# Reshaping a nanobody against a TIR domain-containing protein

The target was a TIR domain-containing protein from a Candidatus Aminicenantes bacterium.

Target sequence: MPPPESPIESKDAIRQIFISYSHKDKKFVNRLTIDLENAGMNVWVDEKKIKVGDSIPQKVEEGISGCDFFCLVISRHSVNSKWVEREYRTALNMQLSPGTTPKILPLLIEGVELPLLLREIKYADFSRDYKSGFNDLLNAIKKQ

Starting nanobody, numbered sequentially rather than by an antibody scheme: EVQLVESGGGLVQAGGSLRLSCVASGITLGYGPVAWYRQPPGNERDWVATIFQSNTKYADSVKGRFTVSRDNAKNTLYLQMNSLEPEDTATYYCWDYKNRIWGQGTLVTVSS

In silico complex, binder last:
């Protein structure tokens, strides 16, 4: 029996998108989730922002390390949130580690100033037009 | 040394059930996304299900019939397949997103 055909390349596997957001931005995240899933991706949201006592950083770090993209929703509700800063720091620390790490993609949904740490990272801009922001996001995902 | 090994495949009549296992060695599956795919004869590999921490997602064709689960103590991913149909005939593979590796596959044949 010949060996099986070459394994499916990682580009053929369903992309895993992790979204961290303030619960006050849930309407935007619900719409984005539907649109990304219709585009053929698995979307996972950060339910942990509601459970303050769930502080197992190793567990979060492991989950994020397997995703293709780590999206941070930036709005007036999240821009000063310690949860968003912590999630970004977690993702940044993972990018310094060996192995597969997710790409960090800020999603700007309101006309607020990006935190200093995120200003040099390419972002998707939803603040003026949702469809334009979604196209920015899709292009970043397709660029690998 | 690092590998994923699927097992539990076989011949089953339509309407029957099977439970597949995917045991990891040399790596830890952890809490990141891990998935089942299947390759029907003569076709490309299709996504079946993904588990991420305690959350699951399923392809429409298997939703309600298949259940994916994970036992980290045994470093094992499972796929419980109920109400099997001839269209479920395929080689089933597990995929670990963190380490970017496939298992060797286990054949499931569903007879009518």
């Amino acid at each position: 029996m010949p060996p099986p055909e070459s394994p499916i390349e990682s580009k053929d596997a369903i992309r895993q998108i992790f979204i961290s957001y303030s619960h006050k931005d849930k309407k935007f995240v619900n719409r984005l989730t539907i649109d990304l899933e219709n585009a053929g991706m698995n979307v996972w949201v950060d339910e942990k922002k509601i459970k303050v006592g769930d502080s197992i950083p190793q567990k979060v770090e492991e989950g994020i390390s397997g995703c293709d993209f780590f999206c941070l929703v930036i709005s007036r509700h999240s821009v000063n949130s310690k949860w968003v800063e912590r999630e970004y720091r977690t993702a940044l620390n993972m990018q310094l580690s060996p192995g597969t790490t997710p790409k960090i993609l800020p999603l700007l949904i309101e006309g607020v100033e990006l935190p200093l740490l995120l200003r040099e990272i390419k972002y998707a801009d939803f603040s003026r037009d949702y469809k334009s922001g979604f196209n920015d996001l899709l292009n970043a995902i397709k660029k690998q | 040394e690092v590998q994923l090994v699927e097992s539990g495949g076989g011949l089953v009549q339509a309407g029957g059930s099977l439970r597949l296992s995917c045991v990891a060695s040399g790596i830890t599956l952890g809490y990141g996304p891990v998935a089942w795919y299947r390759q029907p004869p003569g076709n490309e590999r299709d996504w079946v299900a993904t588990i991420f921490q305690s959350n699951t997602k399923y392809a429409d064709s298997v939703k309600g019939r298949f259940t994916v689960s994970r036992d980290n103590a045994k470093n094992t991913l499972y796929l419980q397949m109920n109400s099997l149909e001839p269209e479920d005939t395929a080689t089933y593979y597990c995929w670990d997103y963190k380490n970017r590796i496939w298992g060797q596959g286990t054949l499931v044949t569903v007879s009518s």

All structures and outcomes here were computed predictions, with none measured at the bench.

## Round 1: Q53A and R100K

We began with substitutions in two binder loops. Q53, in CDR2, only grazed the target's K59 and G63, while R100, in CDR3, lay against target S10 and formed a salt bridge with D68.

Together, Q53A and R100K left the predicted hold on the target tighter than at the start, and this design became the incumbent. A53 settled against target K59 and V60, and its neighbour F52 also reached V60. K100 kept S10 but lost the salt bridge. A smaller residue at 53 may have let CDR2 approach the target helix, though neither substitution was tested alone.

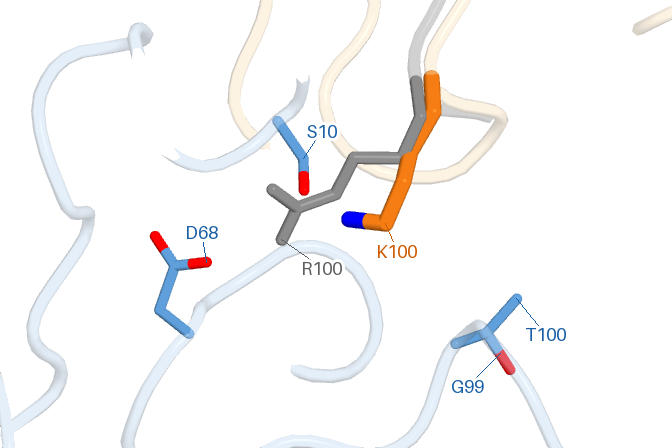
R100K beside target S10, D68 and T100, with the old side chain in gray, the new one in orange and target residues in blue. Here and below, any dashes link polar atoms that lie close in one sampled model; the text follows the consensus of the predictions, so the two can differ.

## Round 2: T50S

Next, T50S removed a methyl group from CDR2, where the threonine hydrogen-bonded to target N42 and rested against W44.

The binder bearing T50S was predicted to stick far worse than the incumbent. No reliable bound arrangement emerged for us to inspect. Since serine retained a hydroxyl, the missing methyl probably mattered, either for packing or for orienting the hydrogen bond.

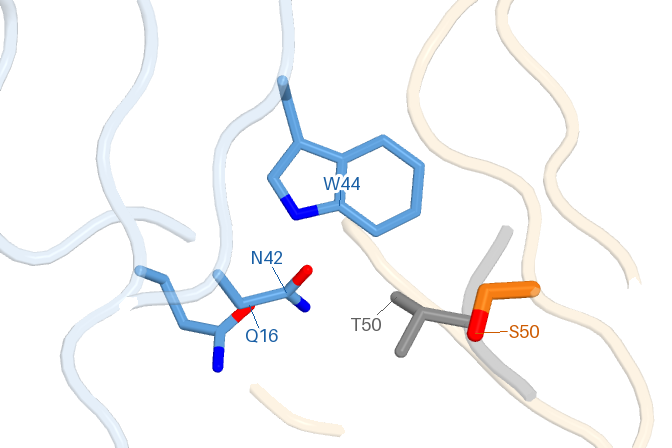
T50S with target Q16, N42 and W44.

## Round 3: Y31L

Over in CDR1, leucine replaced Y31, whose ring leaned on the target's K59.

The computed effect of Y31L on binding was negative. L31 merely brushed target E62, and CDR2 suffered too: F52 lost target V60 and I64, and A53 lost K59. A broad ring lying along the lysine may have helped seat both loops on the helix.

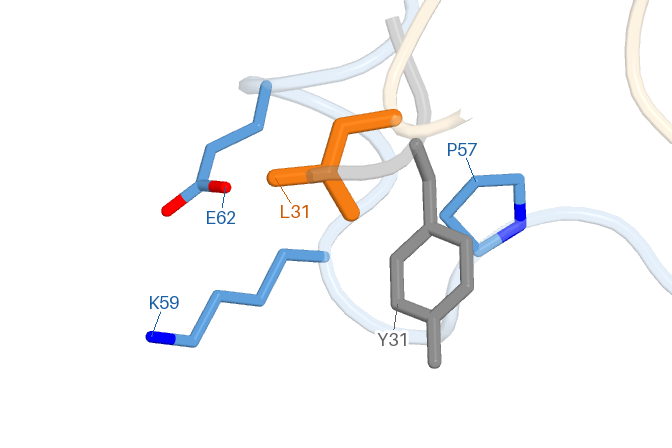
Y31L near target P57, K59 and E62.

## Round 4: I51R, A53L and K57R

These substitutions all fell in CDR2. I51 scarcely reached target W44, and A53 sat against K59 and V60. The binder's K57 was busier, forming a salt bridge with target E37, hydrogen-bonding to the V43 backbone and lying across N42, V43 and W44.

Introducing the trio lowered predicted binding. R51 and L53 kept their predecessors' contacts, and R57 kept the polar links and W44 but no longer packed against N42 or V43. Binder F52 also lost target V60. Extra bulk plausibly disturbed the loop's fit, but we could not single out a culprit.

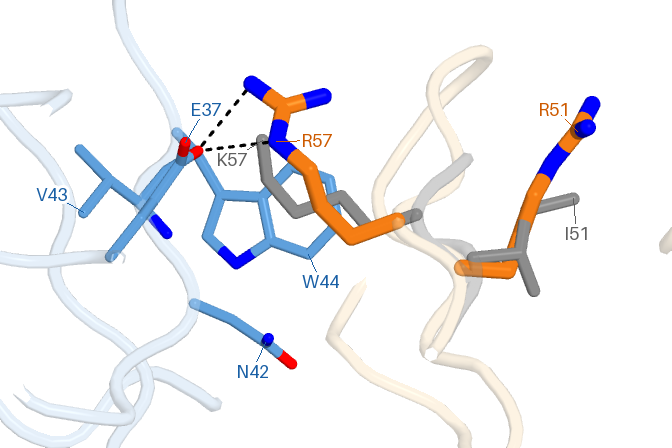
K57R and I51R with target E37, N42, V43 and W44.

## Round 5: P33S, W95Q and K100H

This round spanned two loops. In CDR1, P33 nestled against target Q16, G66 and C67. In CDR3, W95 covered target S10 and A13, and K100 also touched S10.

The triple variant showed much poorer modelled binding than the incumbent and could not be placed dependably on the target. Trading the proline and tryptophan rings for polar side chains may have removed useful packing, although the histidine could also have contributed.

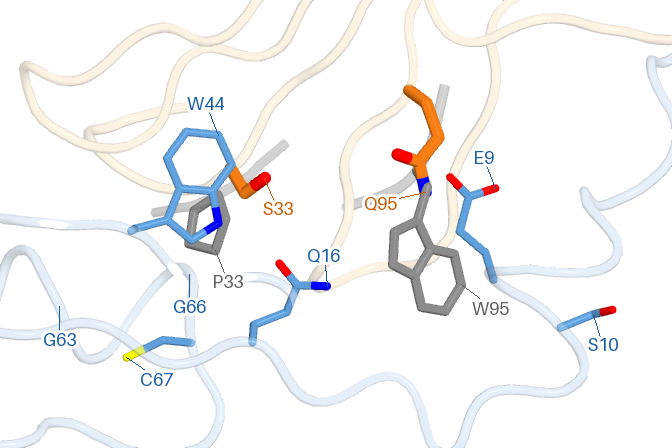
P33S and W95Q among target residues including S10, Q16, G66 and C67.

## Round 6: A53I

Here position 53 changed by itself, with isoleucine replacing the CDR2 alanine that touched target K59 and V60.

A53I left the predicted grip looser than the incumbent's. I53 retained V60 but not K59, and binder F52 lost its own contact with V60. Recall that F52 also lacked this contact with glutamine or leucine at 53, which suggested that larger neighbours kept its ring from settling fully.

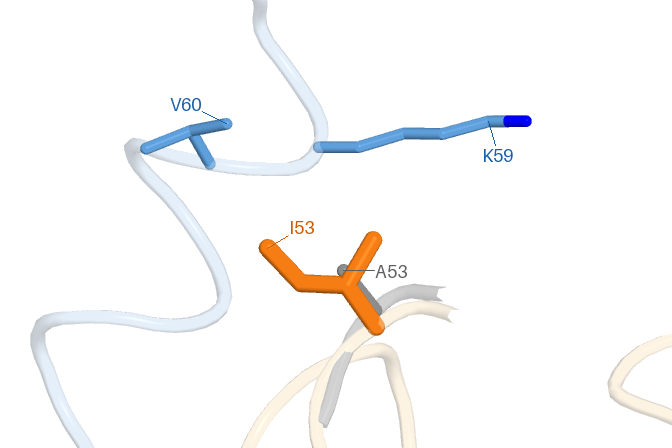
A53I beside target K59 and V60.

## Round 7: G32Y and F52I

One position grew here while another shrank. G32, in CDR1, just skimmed target G63. F52, in CDR2, occupied a largely hydrophobic patch formed by target F18, W44, V60, G63, I64 and C67.

With G32Y and F52I, the binder was expected to stick far worse than the incumbent, and its position on the target was uncertain. Isoleucine may have underfilled the patch, or tyrosine may have crowded a spot suited to glycine. The pairing left both explanations open.

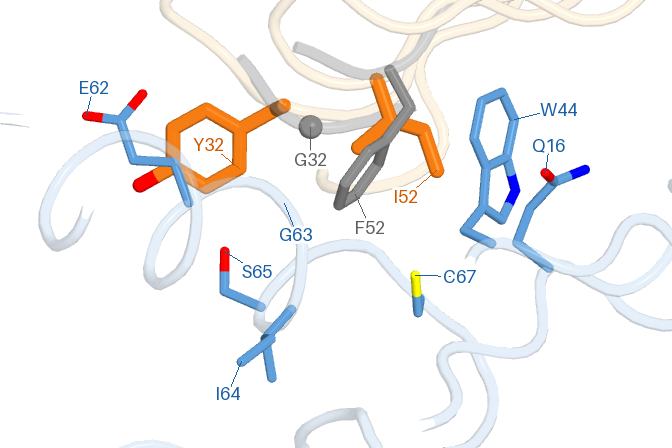
F52I and G32Y with target residues including W44, G63, I64 and C67.

## Round 8: V34L

Leucine then replaced V34, a CDR1 residue with no persistent contact with the target.

The effect of V34L on predicted binding was positive, and the variant became the incumbent. L34 made no lasting target contact either, and binder K100 lost target S10, so the contacts did not explain the gain. This position usually points into a nanobody's core, so leucine perhaps changed how the loops were supported.

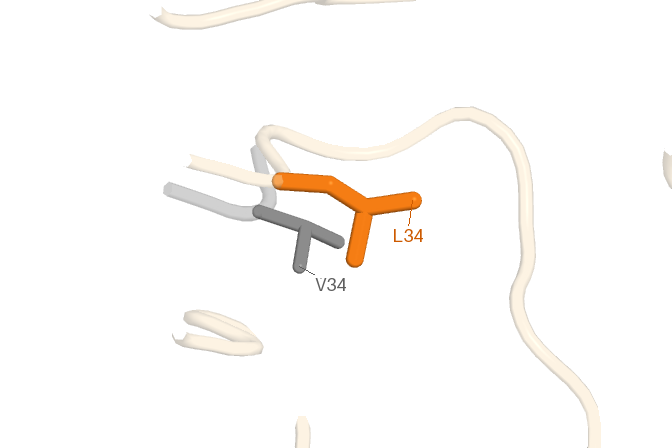
V34L, with no target residue near enough to be drawn.

## Round 9: Y31W

We returned to Y31, the CDR1 residue resting on target K59, this time with tryptophan.

Introducing Y31W left computed binding about the same, and the incumbent kept its tyrosine. W31 lay against target K59 and E62, while binder K98 gained a hydrogen bond to target S65. Set beside the leucine result, this suggested that either aromatic ring could serve, and that added contacts need not bring added benefit.

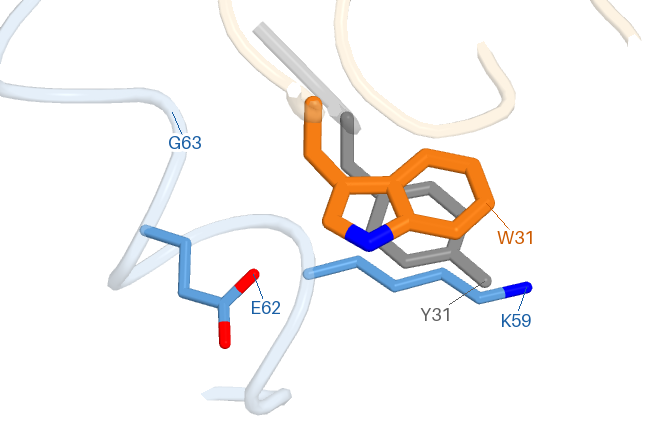
Y31W with target K59, E62 and G63.

## Round 10: K57Y

Tyrosine took the place of K57, the CDR2 lysine that paired with target E37, bonded to the V43 backbone and stretched along the strand from N42 to W44.

The K57Y variant showed far poorer predicted binding, with no trustworthy model of the complex. Tyrosine could not supply a positive charge for E37, and its rigid ring probably followed the strand less readily than a flexible lysine.

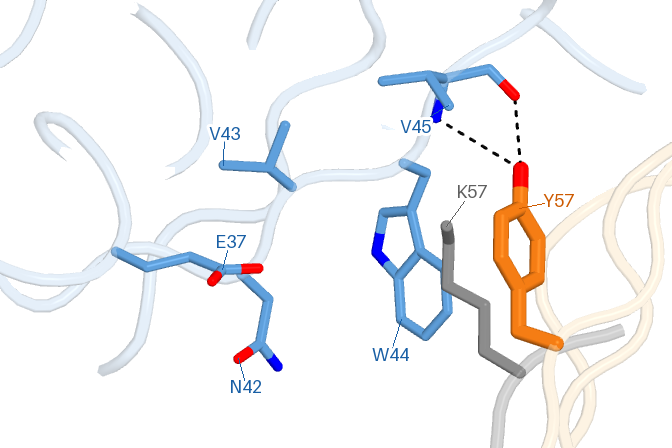
K57Y near target E37, N42, V43, W44 and V45.

## Round 11: N55V

Nearby in CDR2, valine replaced N55, which rested against the target's W44.

N55V left the modelled hold much looser than the incumbent's, and no convincing bound position was found. The W44 contact alone hardly explained so large a loss. Asparagine can adopt turn conformations that branched valine resists, so the shape of the loop may have suffered.

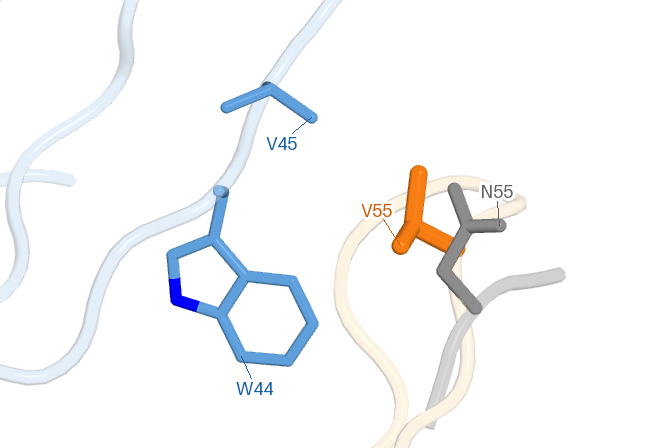
N55V beside target W44 and V45.

## Round 12: Y97F and K98A

Both substitutions lay in CDR3. Y97 touched target A13, I14 and Q16, hydrogen-bonding to Q16 and the I14 backbone. K98 lay against target G66.

The binder carrying this pair was predicted to stick far worse than the incumbent. F97 preserved the packing and added G66, but the hydrogen bonds vanished. A98 only grazed the target, and although binder K100 gained target T100, F52 lost V60. Leaving polar target groups without a partner at 97 was a likely cost, though K98A might have shared the blame.

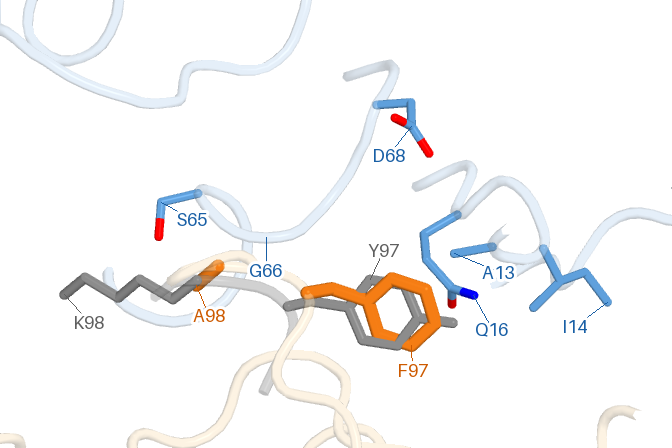
Y97F and K98A with target A13, I14, Q16, S65, G66 and D68.

## Round 13: S54D, Y97N and K98S

The same CDR3 positions changed again, joined by S54 in CDR2, which had no regular target partner. In the incumbent, Y97 still bonded to target I14 and Q16, and K98 still touched G66.

The combined effect on predicted binding was positive, and all three substitutions were carried into a new incumbent. D54 formed a salt bridge with target K59. N97 touched Q16 and hydrogen-bonded to target D68 and the G66 backbone, while S98 made a backbone hydrogen bond to target T100. The new charge pair and the redirected hydrogen bonds were both plausible contributors, but their shares could not be separated.

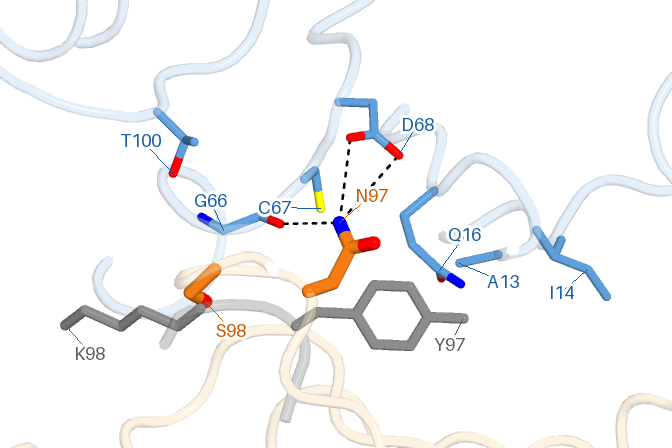
Y97N and K98S among target residues including Q16, G66, D68 and T100.

## Round 14: F52Y, S98P and K100R

Now a hydroxyl was added to F52, the CDR2 ring in the target's hydrophobic patch. In CDR3, proline replaced S98, whose backbone bonded to target T100. Arginine replaced binder K100, which by then touched that threonine and paired with target D68.

Introducing these substitutions lowered computed binding. Y52 lost target V60 and I64, and binder A53 lost V60. P98 kept the backbone bond and added G66, while R100 kept the salt bridge and touched S10 but came near the target's R15. A polar group in a greasy patch, repulsion between the arginines, or both could have been responsible.

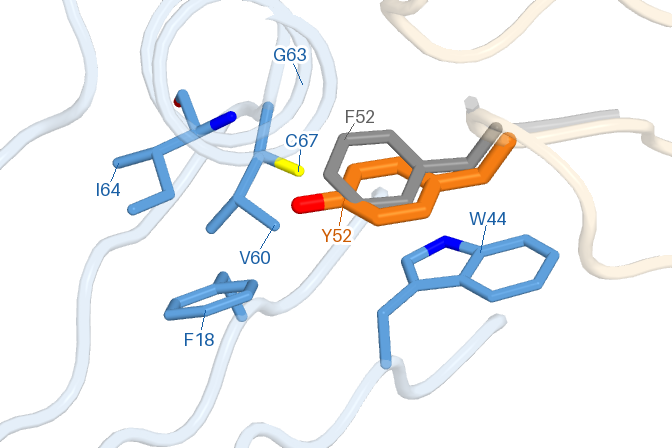
F52Y with target F18, W44, V60, G63, I64 and C67.

## Round 15: T50E

Glutamate brought length and charge to position 50 of CDR2, where threonine bonded to target N42 and touched W44.

The T50E variant showed much poorer predicted binding. Yet E50 kept those contacts and added a hydrogen bond to target Q16, and binder P33 gained W44. The price appeared at the target helix, where binder F52 lost V60 and I64 and A53 lost K59. Taken with serine's result, this suggested a site closely matched to threonine's size and shape.

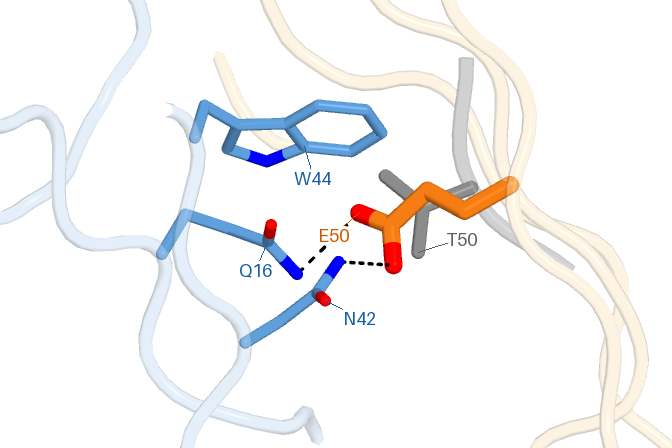
T50E beside target Q16, N42 and W44.

## Round 16: Y31I and S98N

At this stage Y31, in CDR1, lay against target K59 and E62, while S98, in CDR3, made its backbone bond to target T100.

Y31I with S98N left the predicted hold looser than the incumbent's. I31 touched K59 and G63, and N98 touched G66 but lost the bond. Binder F52 slipped off target V60, and A53 off both K59 and V60. The resemblance to Y31L pointed to the missing ring, without clearing S98N.

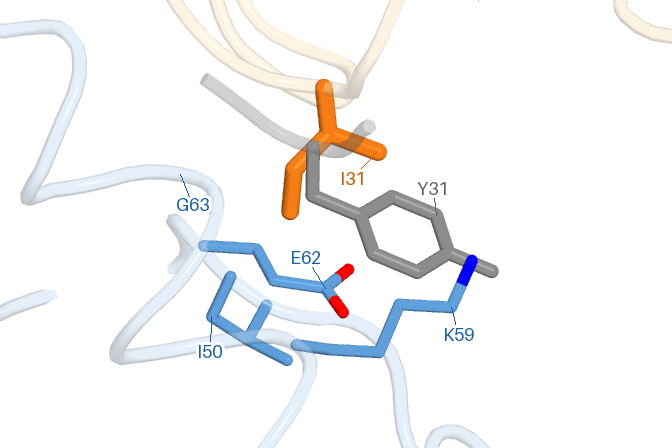
Y31I near target I50, K59, E62 and G63.

## Round 17: W95Y, N97F and K100R

This round stayed within CDR3. W95 covered target S10 and A13, N97 touched Q16 and bonded to G66 and D68, and K100 engaged target D68 and T100.

The binder bearing all three was expected to stick worse than the incumbent. Y95 kept only A13, F97 touched A13 and Q16 without hydrogen bonds, and R100 lost the salt bridge. Binder Y31 also lost target E62. The missing polar links probably mattered, echoing the earlier phenylalanine at 97, though again it had company.

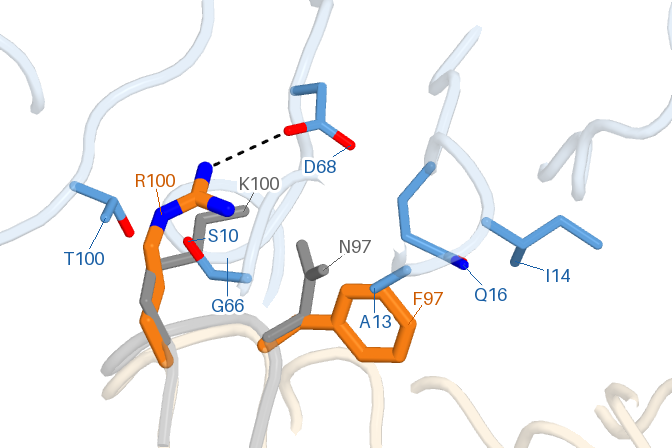
N97F and K100R with target residues including A13, Q16, G66, D68 and T100.

## Round 18: P33L and S98K

Leucine replaced P33, the CDR1 residue against target Q16, G66 and C67. Lysine returned to CDR3 in place of S98, the backbone partner of target T100.

The computed effect on binding was roughly neutral, so the incumbent stayed. L33 reproduced the proline's contacts, and K98 kept the backbone bond while touching target S65 and G66. Elsewhere, binder Y31 gained a backbone bond to target E62, K100 regained S10, and N97 lost Q16. These shifts may simply have balanced out.

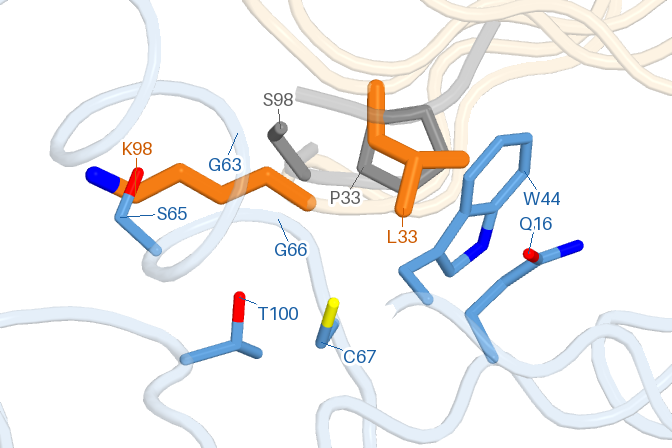
P33L and S98K among target residues including Q16, S65, G66, C67 and T100.

## The design with V34L, Q53A, S54D, Y97N, K98S and R100K

The overall best was the incumbent from round 13. It was predicted to bind far better than the starting nanobody, and its interface was modelled with confidence.

Final sequence: EVQLVESGGGLVQAGGSLRLSCVASGITLGYGPLAWYRQPPGNERDWVATIFADNTKYADSVKGRFTVSRDNAKNTLYLQMNSLEPEDTATYYCWDNSNKIWGQGTLVTVSS

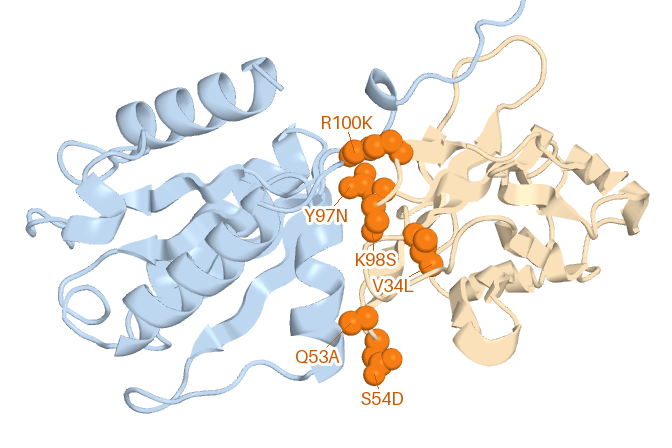
The whole final complex, with the target in pale blue, the binder in pale orange and side chains that differ from the start as orange spheres.

So what did this target want? In CDR2, the predictions favored phenylalanine at 52 for the hydrophobic patch around target W44 and V60, with a small alanine beside it at 53. They favored threonine at 50 for target N42, asparagine at 55 against W44, and lysine at 57 for E37. Aspartate at 54, facing target K59, belonged to a winning combination.

In CDR1, they favored an aromatic ring at 31 and leucine at 34, and accepted nonpolar proline or leucine at 33. In CDR3, where substitutions always came in groups, they leaned toward tryptophan at 95, a hydrogen-bonding side chain at 97 and lysine at 100 near target D68, while 98 appeared more permissive. The binder's framework residues Y37, R45, W47, Y93 and W102 were never varied, but covered much of the target's stretch from I8 to I14.

The predictions argued against bulk at 53, aliphatic residues at 31, and the replacements tried at 50, 55 and 57. Combinations that altered F52 or put phenylalanine at 97 also fared poorly. Above all, they favored keeping CDR2 seated on the target helix, since every variant that lost the contact between binder F52 and target V60 fell behind its incumbent.